# Designing a minibinder against ribonuclease VapC

The target is the ribonuclease VapC from Bacteroidota.

Target sequence: MDKKALILCDTNIIVDYFREDPTIRKELDHIGFDRLSISAVTEAELYQGMYKKETRATKELINKFSIIHIDKYISQRFTQLLFEYYGGRLLIGDAAIAATALDMDLQLYTRNTKDFKFIKGIRLYKPKTNKIPTGH

Starting minibinder sequence: GYDGLSKEEKEELRKALYKERFPLSPEAIALFKKAASAEGEEYNEILAQIVAVIKEDRKPAAILDQL

Predicted starting complex, target first:
């Protein structure tokens, strides 16, 4: 069985990569784009949030990722999350990402781990190239 | 005023505002169900509606983070 383990990136990871954040660029290049994915919701958010002059560059970046579309299983998981965490801090966009990660059994790469870590079953990707510098 | 509140008081206010503001979203649930059985242009239109709902949902949180 040949199976690639995908890592799901939230929208902010992609924005930071596009803006050439050195930590994010190093990490995504280390993982390799053949292992990277985003939700179709993230794709739609990126197109809506980018300046018109960035449309070509945004499309080129998005094309490097596997796109995970909404199906009935992700939709069912999304509904379950909204009911389970009703009245808490779970934003609708975060629920969409978490539903995708949980349904597809993917690790989620996010810089906002506090927004996800309370979700039962979530697996957060731990960056491998992020070192805390030891000072002189 | 808000600026006069302690860090703990600000966090409790933030939690209360999130609870009051975050009703269960039947609109988002319905949009995800529709997206799950849609194709082509209809699917893309539903994605755009989902993004709009997400943006409206984020507005109160973004305002509170600025305070």
């Amino acid at each position: 069985m040949d199976k690639k383990a995908l890592i799901l990136c939230d929208t902010n990871i992609i924005v930071d990569y596009f803006r050439e954040d050195p930590t994010i660029r190093k990490e995504l290049d280390h993982i390799g784009f053949d292992r990277l994915s985003i939700s179709a919701v993230t794709e739609a958010e990126l197109y809506q949030g980018m300046y018109k002059k960035e449309t070509r560059a945004t499309k080129e970046l998005i094309n490097k990722f596997s796109i995970i579309h909404i199906d009935k299983y992700i939709s069912q998981r999304f509904t379950q999350l909204l009911f389970e965490y009703y009245g808490g801090r779970l934003l609708i966009g975060d629920a969409a990402i978490a539903a995708t990660a949980l349904d597809m059994d993917l690790q989620l790469y996010t810089r906002n781990t506090k927004d996800f870590k309370f979700i039962k079953g979530i697996r957060l990707y731990k960056p491998k190239t992020n070192k805390i510098p030891t000072g002189h | 005023g808000y600026d006069g509140l302690s860090k703990e008081e600000k966090e409790e206010l933030r939690k209360a505002l999130y609870k009051e503001r975050f009703p269960l979203s039947p609109e988002a649930i319905a949009l995800f169900k529709k997206a799950a059985s849609a194709e082509g242009e209809e699917y893309n239109e539903i994605l755009a509606q989902i993004v709009a709902v997400i943006k409206e949902d984020r507005k109160p949180a973004a305002i509170l983070d600025q305070l």

All structures and binding effects described here are predicted by computation, and none has been measured.

## Tyr18Asp, Leu47Trp and Arg58Lys

In the starting binder, Tyr18 grazes target Gly88, Arg89 and Leu91, Leu47 rests on target Ala40, and Arg58 forms a salt bridge with target Glu45. With all three mutated, affinity probably sinks far below the starting design's. No reliable binding pose emerges. Tryptophan's double ring may be too bulky beside target Ala40, but the three effects cannot be separated.

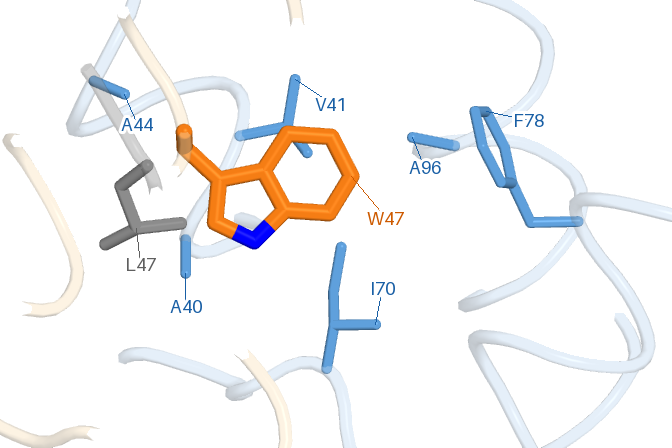
Leu47Trp near target Ala40, Val41 and Ile70, with the old side chain in gray, the new one in orange and target residues in blue. Each close-up shows one of several predicted models, with close polar atoms joined by dashes; a bond that most other predictions lack is treated as absent in the text.

## Arg21Lys, Phe32Trp and Asp57Glu

Binder Arg21 brushes target Leu91, and Phe32 nestles among target Ile70, Ser75, Phe78 and Ala96. Binder Asp57 lies against target Ile92 and hydrogen-bonds to its backbone. Introducing these mutations is predicted to lower binding sharply. The complex cannot be modelled with confidence. Each keeps the chemical class but changes the shape, so tryptophan might overfill the pocket, or glutamate overreach the backbone partner.

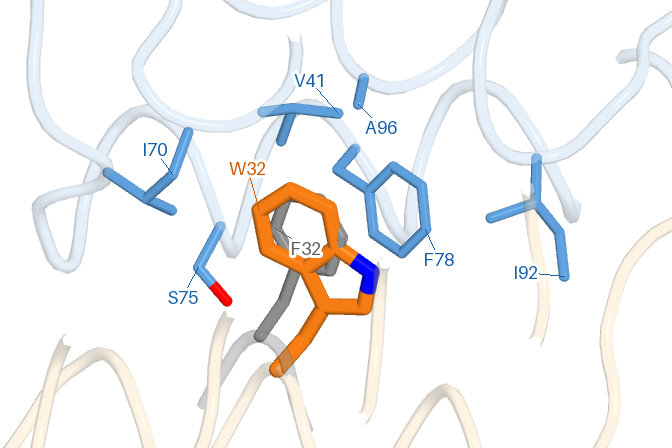
Phe32Trp among target Ile70, Ser75, Phe78 and Ala96.

## Ala16Val, Pro26Met and Glu39Gly

Binder Ala16 and Pro26, in the first helix, and Glu39, in a loop, have no lasting contact with the target. The variant is predicted to be affinity-enhancing, and it becomes the current lead.

Met26 now packs against target Phe83, a natural pairing of a flexible nonpolar chain with an aromatic ring, while Val16 and Gly39 stay clear of the target. Neighboring contacts also shift. Binder Tyr18 settles on target Gly87, binder Phe22 meets target Tyr86, and binder Arg21 hydrogen-bonds to the backbone of target Leu90. Binder Leu24 leaves target Leu82 and Phe83, and binder Arg14 no longer sits near the like charge of target Arg89. Any of this could help, and no single mutation can take the credit.

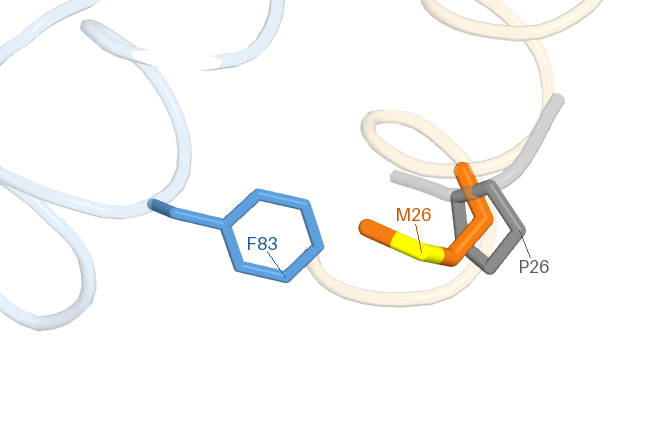
Pro26Met beside target Phe83.

## Ala35Asp, Ala36Val and Asp57Asn

Binder Ala35 touches target Ile70, Ala36 touches target Asp71, and Asp57 holds the backbone of target Ile92. This variant's affinity probably falls well below the current lead's. Its placement on the target is uncertain. Pressing a charged aspartate against nonpolar target Ile70 could be costly, as could removing the charge at binder position 57.

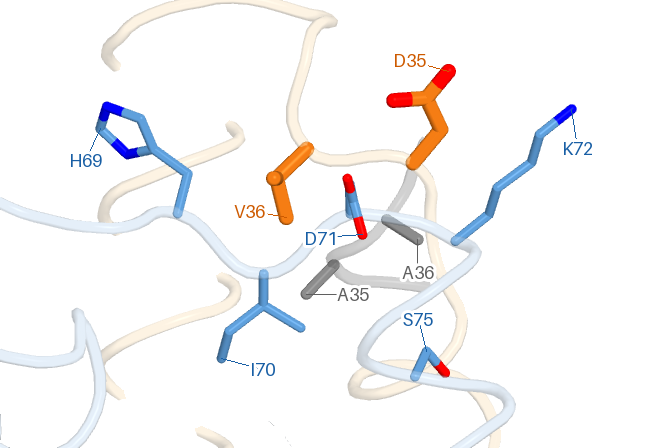
Ala36Val and Ala35Asp near target Ile70, Asp71 and Lys72.

## Arg21Met, Phe22Leu and Leu47Tyr

Binder Arg21 hydrogen-bonds to the backbones of target Gly88 and Leu90, Phe22 leans on target Tyr86, and Leu47 on target Ala40. Introducing the mutations is expected to leave binding intact, and the lead is unchanged.

Met21 only skims target Leu91, while Leu22 still reaches target Tyr86. Tyr47 covers target Ala40, Val41 and Ile70 and takes over the hydrogen bond that binder Tyr43 made to the Ile70 backbone. Binder Tyr43 also stops packing on target His69, and binder Ala61 meets target Leu91. Gains and losses may roughly cancel.

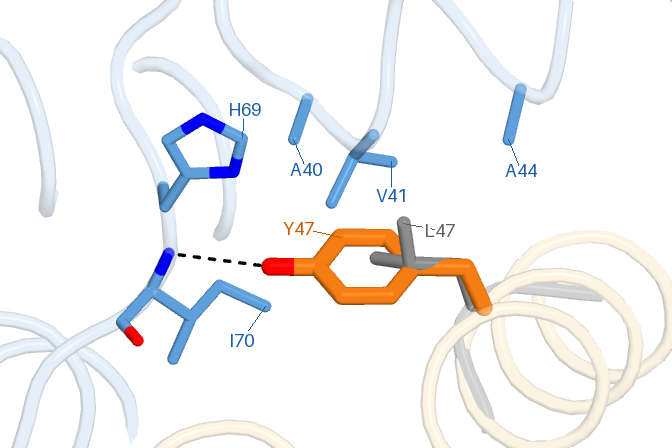
Leu47Tyr alongside target Ala40, Val41 and Ile70.

## Tyr18Asn, Lys34Met and Glu42Asp

Binder Tyr18 lies over target Gly87 and Gly88 and hydrogen-bonds to their backbones, whereas Lys34 and Glu42 make no steady contact. The prediction marks this variant as strongly affinity-lowering. No dependable pose is found, so the contacts cannot identify the cause. Aspartate generally favors helices less than glutamate does, so one possibility is a less stable second helix in the binder.

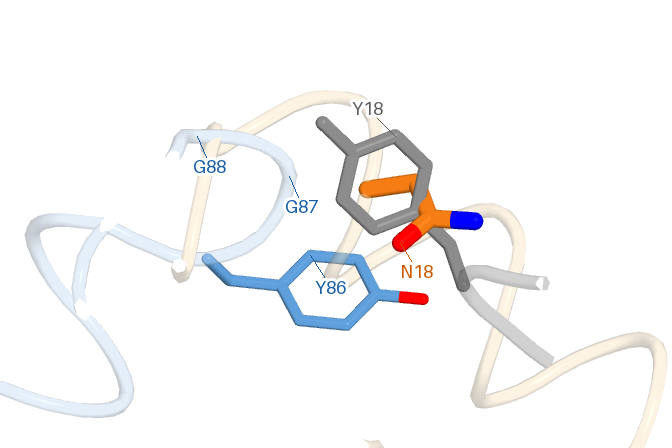
Tyr18Asn, laid onto the earlier design's pose, near target Tyr86, Gly87 and Gly88.

## Arg58Gln

Binder Arg58, in the second helix, pairs with the opposite charge of target Glu45. The Arg58Gln variant's affinity probably stays level with that of the current lead, which is retained. Gln58 makes no persistent contact. The salt bridge apparently contributes little, as often happens when water competes for both charges.

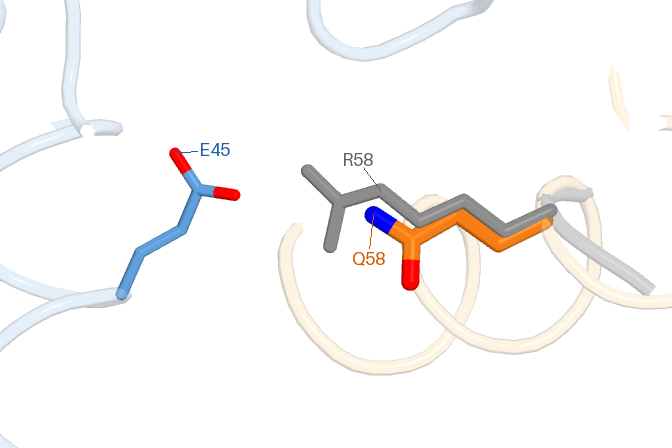
Arg58Gln near target Glu45.

## Tyr18Met, Ile54Val and Asp57Ser

Binder Tyr18 and Asp57 both hydrogen-bond to the target backbone, and Ile54 packs against target Ile92 and Gly93. Introducing these mutations is predicted to weaken binding. Met18 still touches target Gly87, Val54 keeps both partners and Ser57 touches target Ile92, but the hydrogen bonds at both positions are gone. The lost bond at position 57 or looser packing by the smaller valine could contribute.

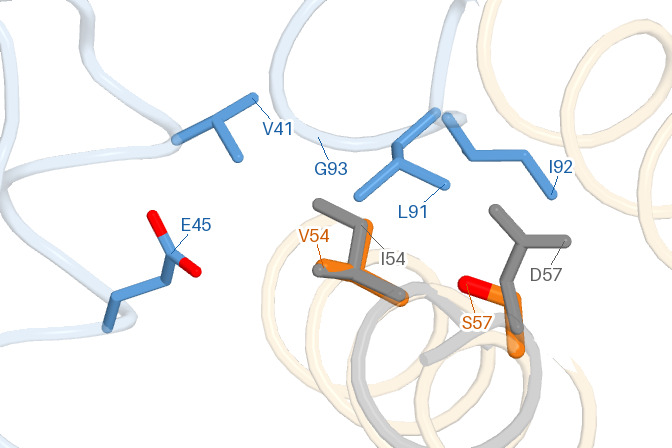
Ile54Val and Asp57Ser near target Ile92 and Gly93.

## Leu24Tyr, Phe32Met and Arg58His

Binder Leu24 just reaches target Ile92, Phe32 fills the pocket by target Ile70 and Phe78, and Arg58 pairs with target Glu45. The variant is classed as markedly affinity-lowering in the prediction. It has no well-defined pose. Since the salt bridge already looks dispensable, likelier causes are the loss of the ring at position 32 or crowding by Tyr24.

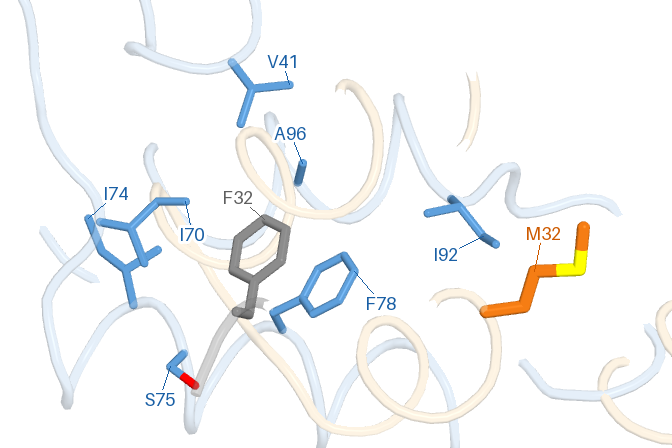
Phe32Met, laid onto the earlier design's pose, among target Ile70, Ser75, Phe78 and Ala96.

## Pro23Lys

Binder Pro23 sits in the first helix, without steady target contact. The Pro23Lys variant's affinity probably rises above the current lead's, and it becomes the new lead. Lys23 makes no lasting contact either, so the interface does not explain the gain. Proline restricts the backbone and cannot donate a backbone hydrogen bond, so replacing it may let the helix present its binding face better.

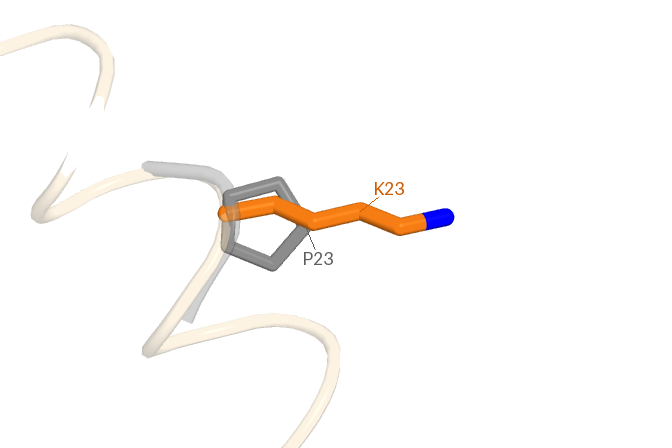
Pro23Lys, with no target residue close enough to be drawn.

## Tyr18Asn, Lys34Met and Ser37Glu

Binder Tyr18 now packs on target Gly87 and bonds to its backbone, while Lys34 and Ser37 do not engage the target. Introducing the mutations is expected to leave binding about the same, so the lead stands. Asn18 merely brushes target Tyr86 and Gly87, and the other two remain out of contact. Tyr18 thus seems dispensable here. The earlier large loss with Tyr18Asn and Lys34Met may reflect Glu42Asp, although that variant also lacked Lys23 and Glu37.

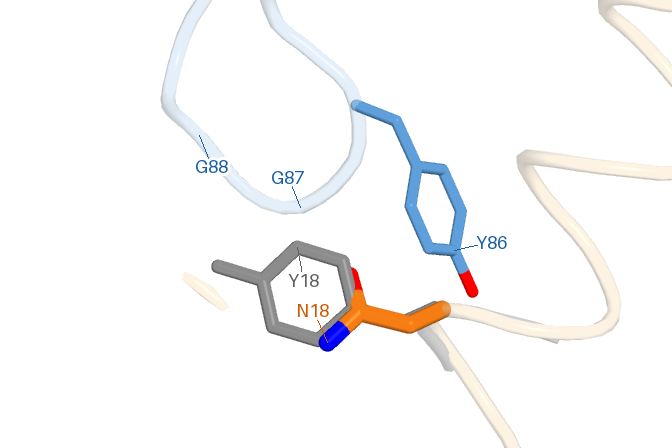
Tyr18Asn beside target Tyr86, Gly87 and Gly88.

## Arg21Phe, Phe22Leu and Leu24Asn

Binder Arg21 bonds to the backbones of target Gly88 and Leu90, Phe22 rests on target Tyr86, and Leu24 grazes target Ile92. The variant is predicted to be affinity-preserving and does not replace the lead.

Phe21 lies on target Gly87 and Gly88, Leu22 loses steady contact, and Asn24 still grazes target Ile92. Binder Tyr18 loses its hydrogen bond, while binder Ala61 gains contact with target Leu91. New packing may offset the missing bonds.

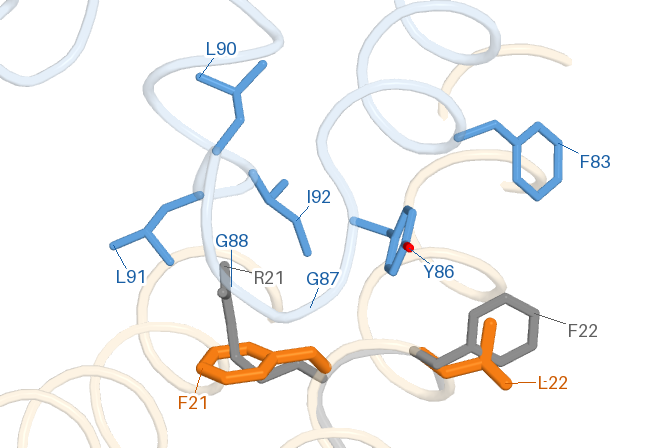
Arg21Phe and Phe22Leu near target Tyr86, Gly87, Gly88 and Leu90.

## Ala28Pro

Binder Ala28 tucks against target Phe78 and Ile92. The Ala28Pro variant's affinity probably drops far below the current lead's. Pro28 touches the same two residues, so the contacts do not explain the loss. Proline likely distorts the helix one turn before binder Phe32.

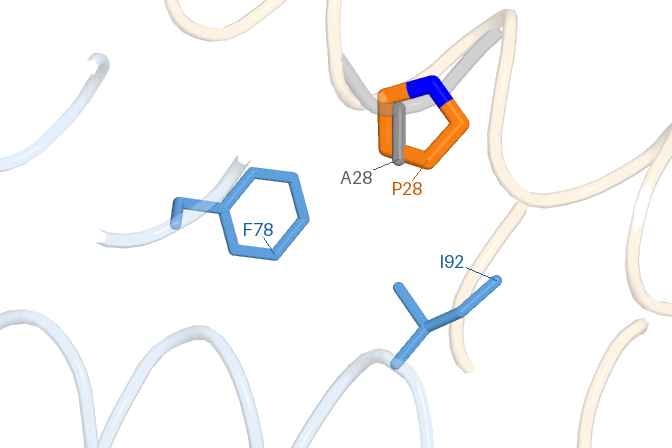
Ala28Pro against target Phe78 and Ile92.

## Phe32Ile, Ala36His and Asp57Tyr

Binder Phe32 fills its pocket, Ala36 touches target Asp71, and Asp57 bonds to the backbone of target Ile92. Introducing these mutations is predicted to reduce binding.

Ile32 no longer reaches target Ala96. His36 spreads over target Ile70, Asp71, Lys72 and Ser75, and Tyr57 packs on target Leu91 and Ile92 without the hydrogen bond. Binder Arg21 loses its bond to target Leu90, and binder Ile50 leaves target Val41. The added surface contact apparently cannot make up for these losses.

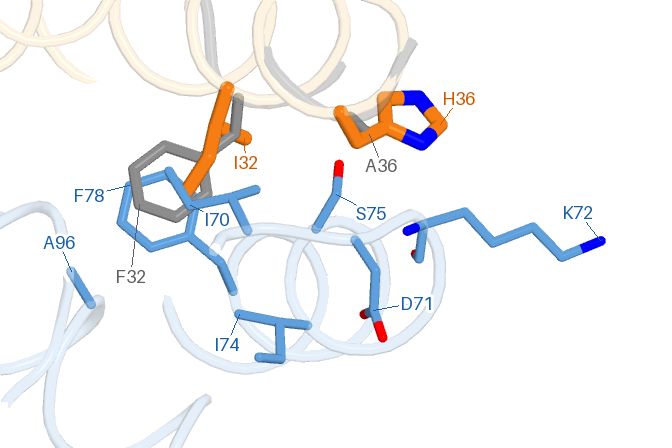
Phe32Ile and Ala36His near target Ile70, Asp71, Lys72, Ser75 and Phe78.

## Arg21Tyr

Binder Arg21 donates hydrogen bonds to the backbones of target Gly88 and Leu90. Variant Arg21Tyr is computed to be affinity-lowering. Tyr21 packs on target Tyr86 and bonds to the Leu90 backbone, but not to Gly88. Arginine may suit this loop better. However, methionine and phenylalanine were tolerated alongside other mutations, so the missing bond is not a complete explanation.

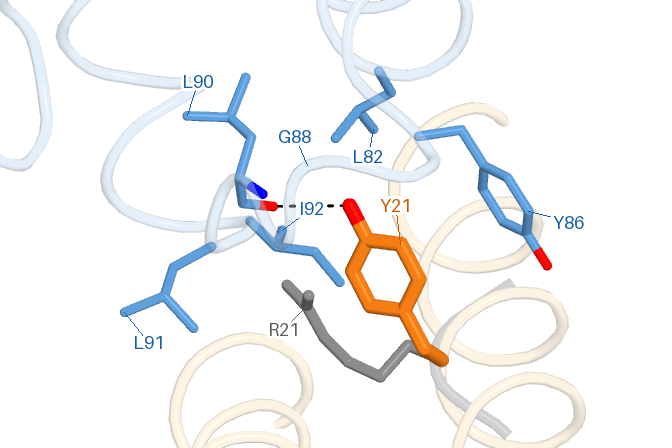
Arg21Tyr beside target Tyr86, Gly88 and Leu90.

## Phe32Tyr

The ring of binder Phe32 contacts target Ile70, Ser75, Phe78 and Ala96. The Phe32Tyr variant's affinity probably matches that of the current lead, which stays in place. Tyr32 keeps all of those partners and adds target Val41. The pocket seems to suit a six-membered aromatic ring, with room for a hydroxyl but no clear reward for it.

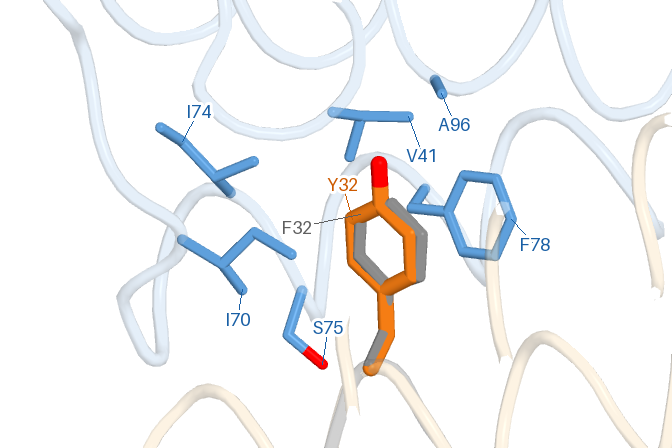
Phe32Tyr among target Val41, Ile70, Ser75, Phe78 and Ala96.

## Ile29Ala

Binder Ile29 spans target Phe78, Thr79, Leu82 and Phe83. Introducing Ile29Ala is expected to leave binding essentially intact, and the lead is kept. Ala29 touches only target Thr79, and binder Met26 loses target Phe83. This patch may matter less than its extent suggests, or alanine's preference for helices may compensate.

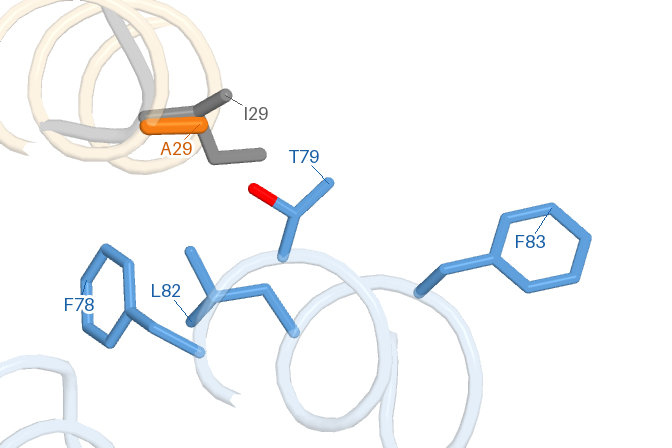
Ile29Ala facing target Phe78, Thr79, Leu82 and Phe83.

## Ala36Val

Binder Ala36, late in the first helix, touches target Asp71. Variant Ala36Val is predicted to preserve affinity and is not carried forward. Val36 adds contact with target Lys72, while binder Ala28 loses target Ile92. This tolerance suggests that Ala35Asp or Asp57Asn drove the earlier loss in the variant containing all three.

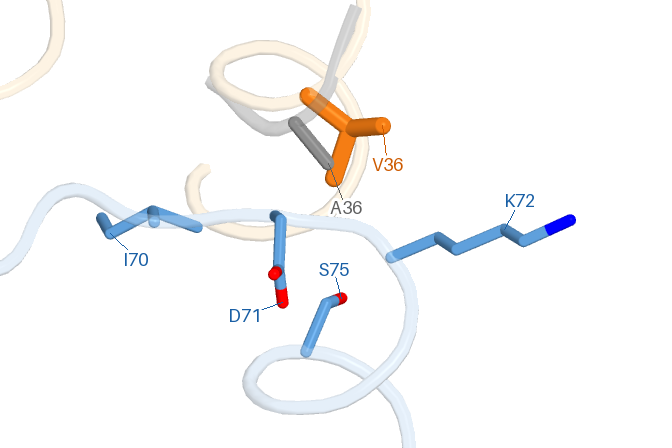
Ala36Val beside target Asp71 and Lys72.

## The final design

The best design carries Ala16Val, Pro23Lys, Pro26Met and Glu39Gly. It is predicted to bind far better than the starting minibinder, with a confidently modelled interface.

Final sequence: GYDGLSKEEKEELRKVLYKERFKLSMEAIALFKKAASAGGEEYNEILAQIVAVIKEDRKPAAILDQL

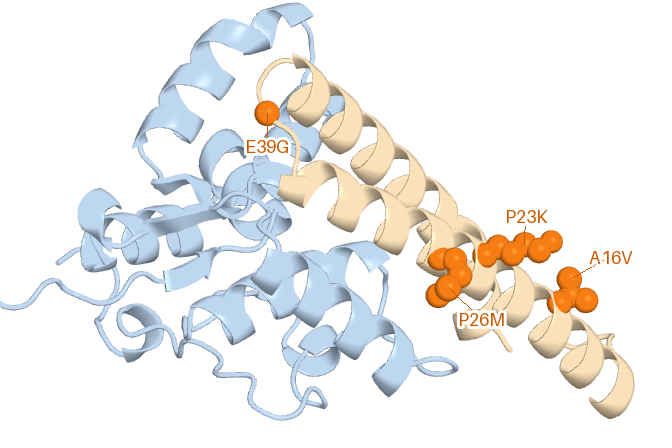
The final complex, with the target in pale blue, the binder in pale orange and side chains that differ from the start as orange spheres.

## What this target wants from a binder

The predictions favor a nonpolar core presented by regular helices. Binder position 32 suits phenylalanine or tyrosine in the pocket formed by target Ile70, Ser75, Phe78 and Ala96, flanked by alanines at binder positions 28 and 35. On the second helix, binder Leu47, Ile50, Val51 and Ile54 cover the target surface around Ala40, Val41, Ala44 and Ile92, although none was mutated alone.

At the edge, the predictions favor side chains that bond to the target backbone: binder Arg21 to target Gly88 and Leu90, and binder Asp57 to target Ile92. Every variant replacing Asp57 fares worse, though always with other mutations present. Binder Tyr18, Ile29, Ala36 and Arg58 appear more forgiving.

The clearest things to avoid are proline at binder positions 23 and 28 and tyrosine at 21. Combined mutations also caution against tryptophan at 32 or 47, a nonaromatic residue at 32, and aspartate at 35. Both predicted gains involve removing a proline from the first helix, which suggests that this target rewards helix shape as well as contacts.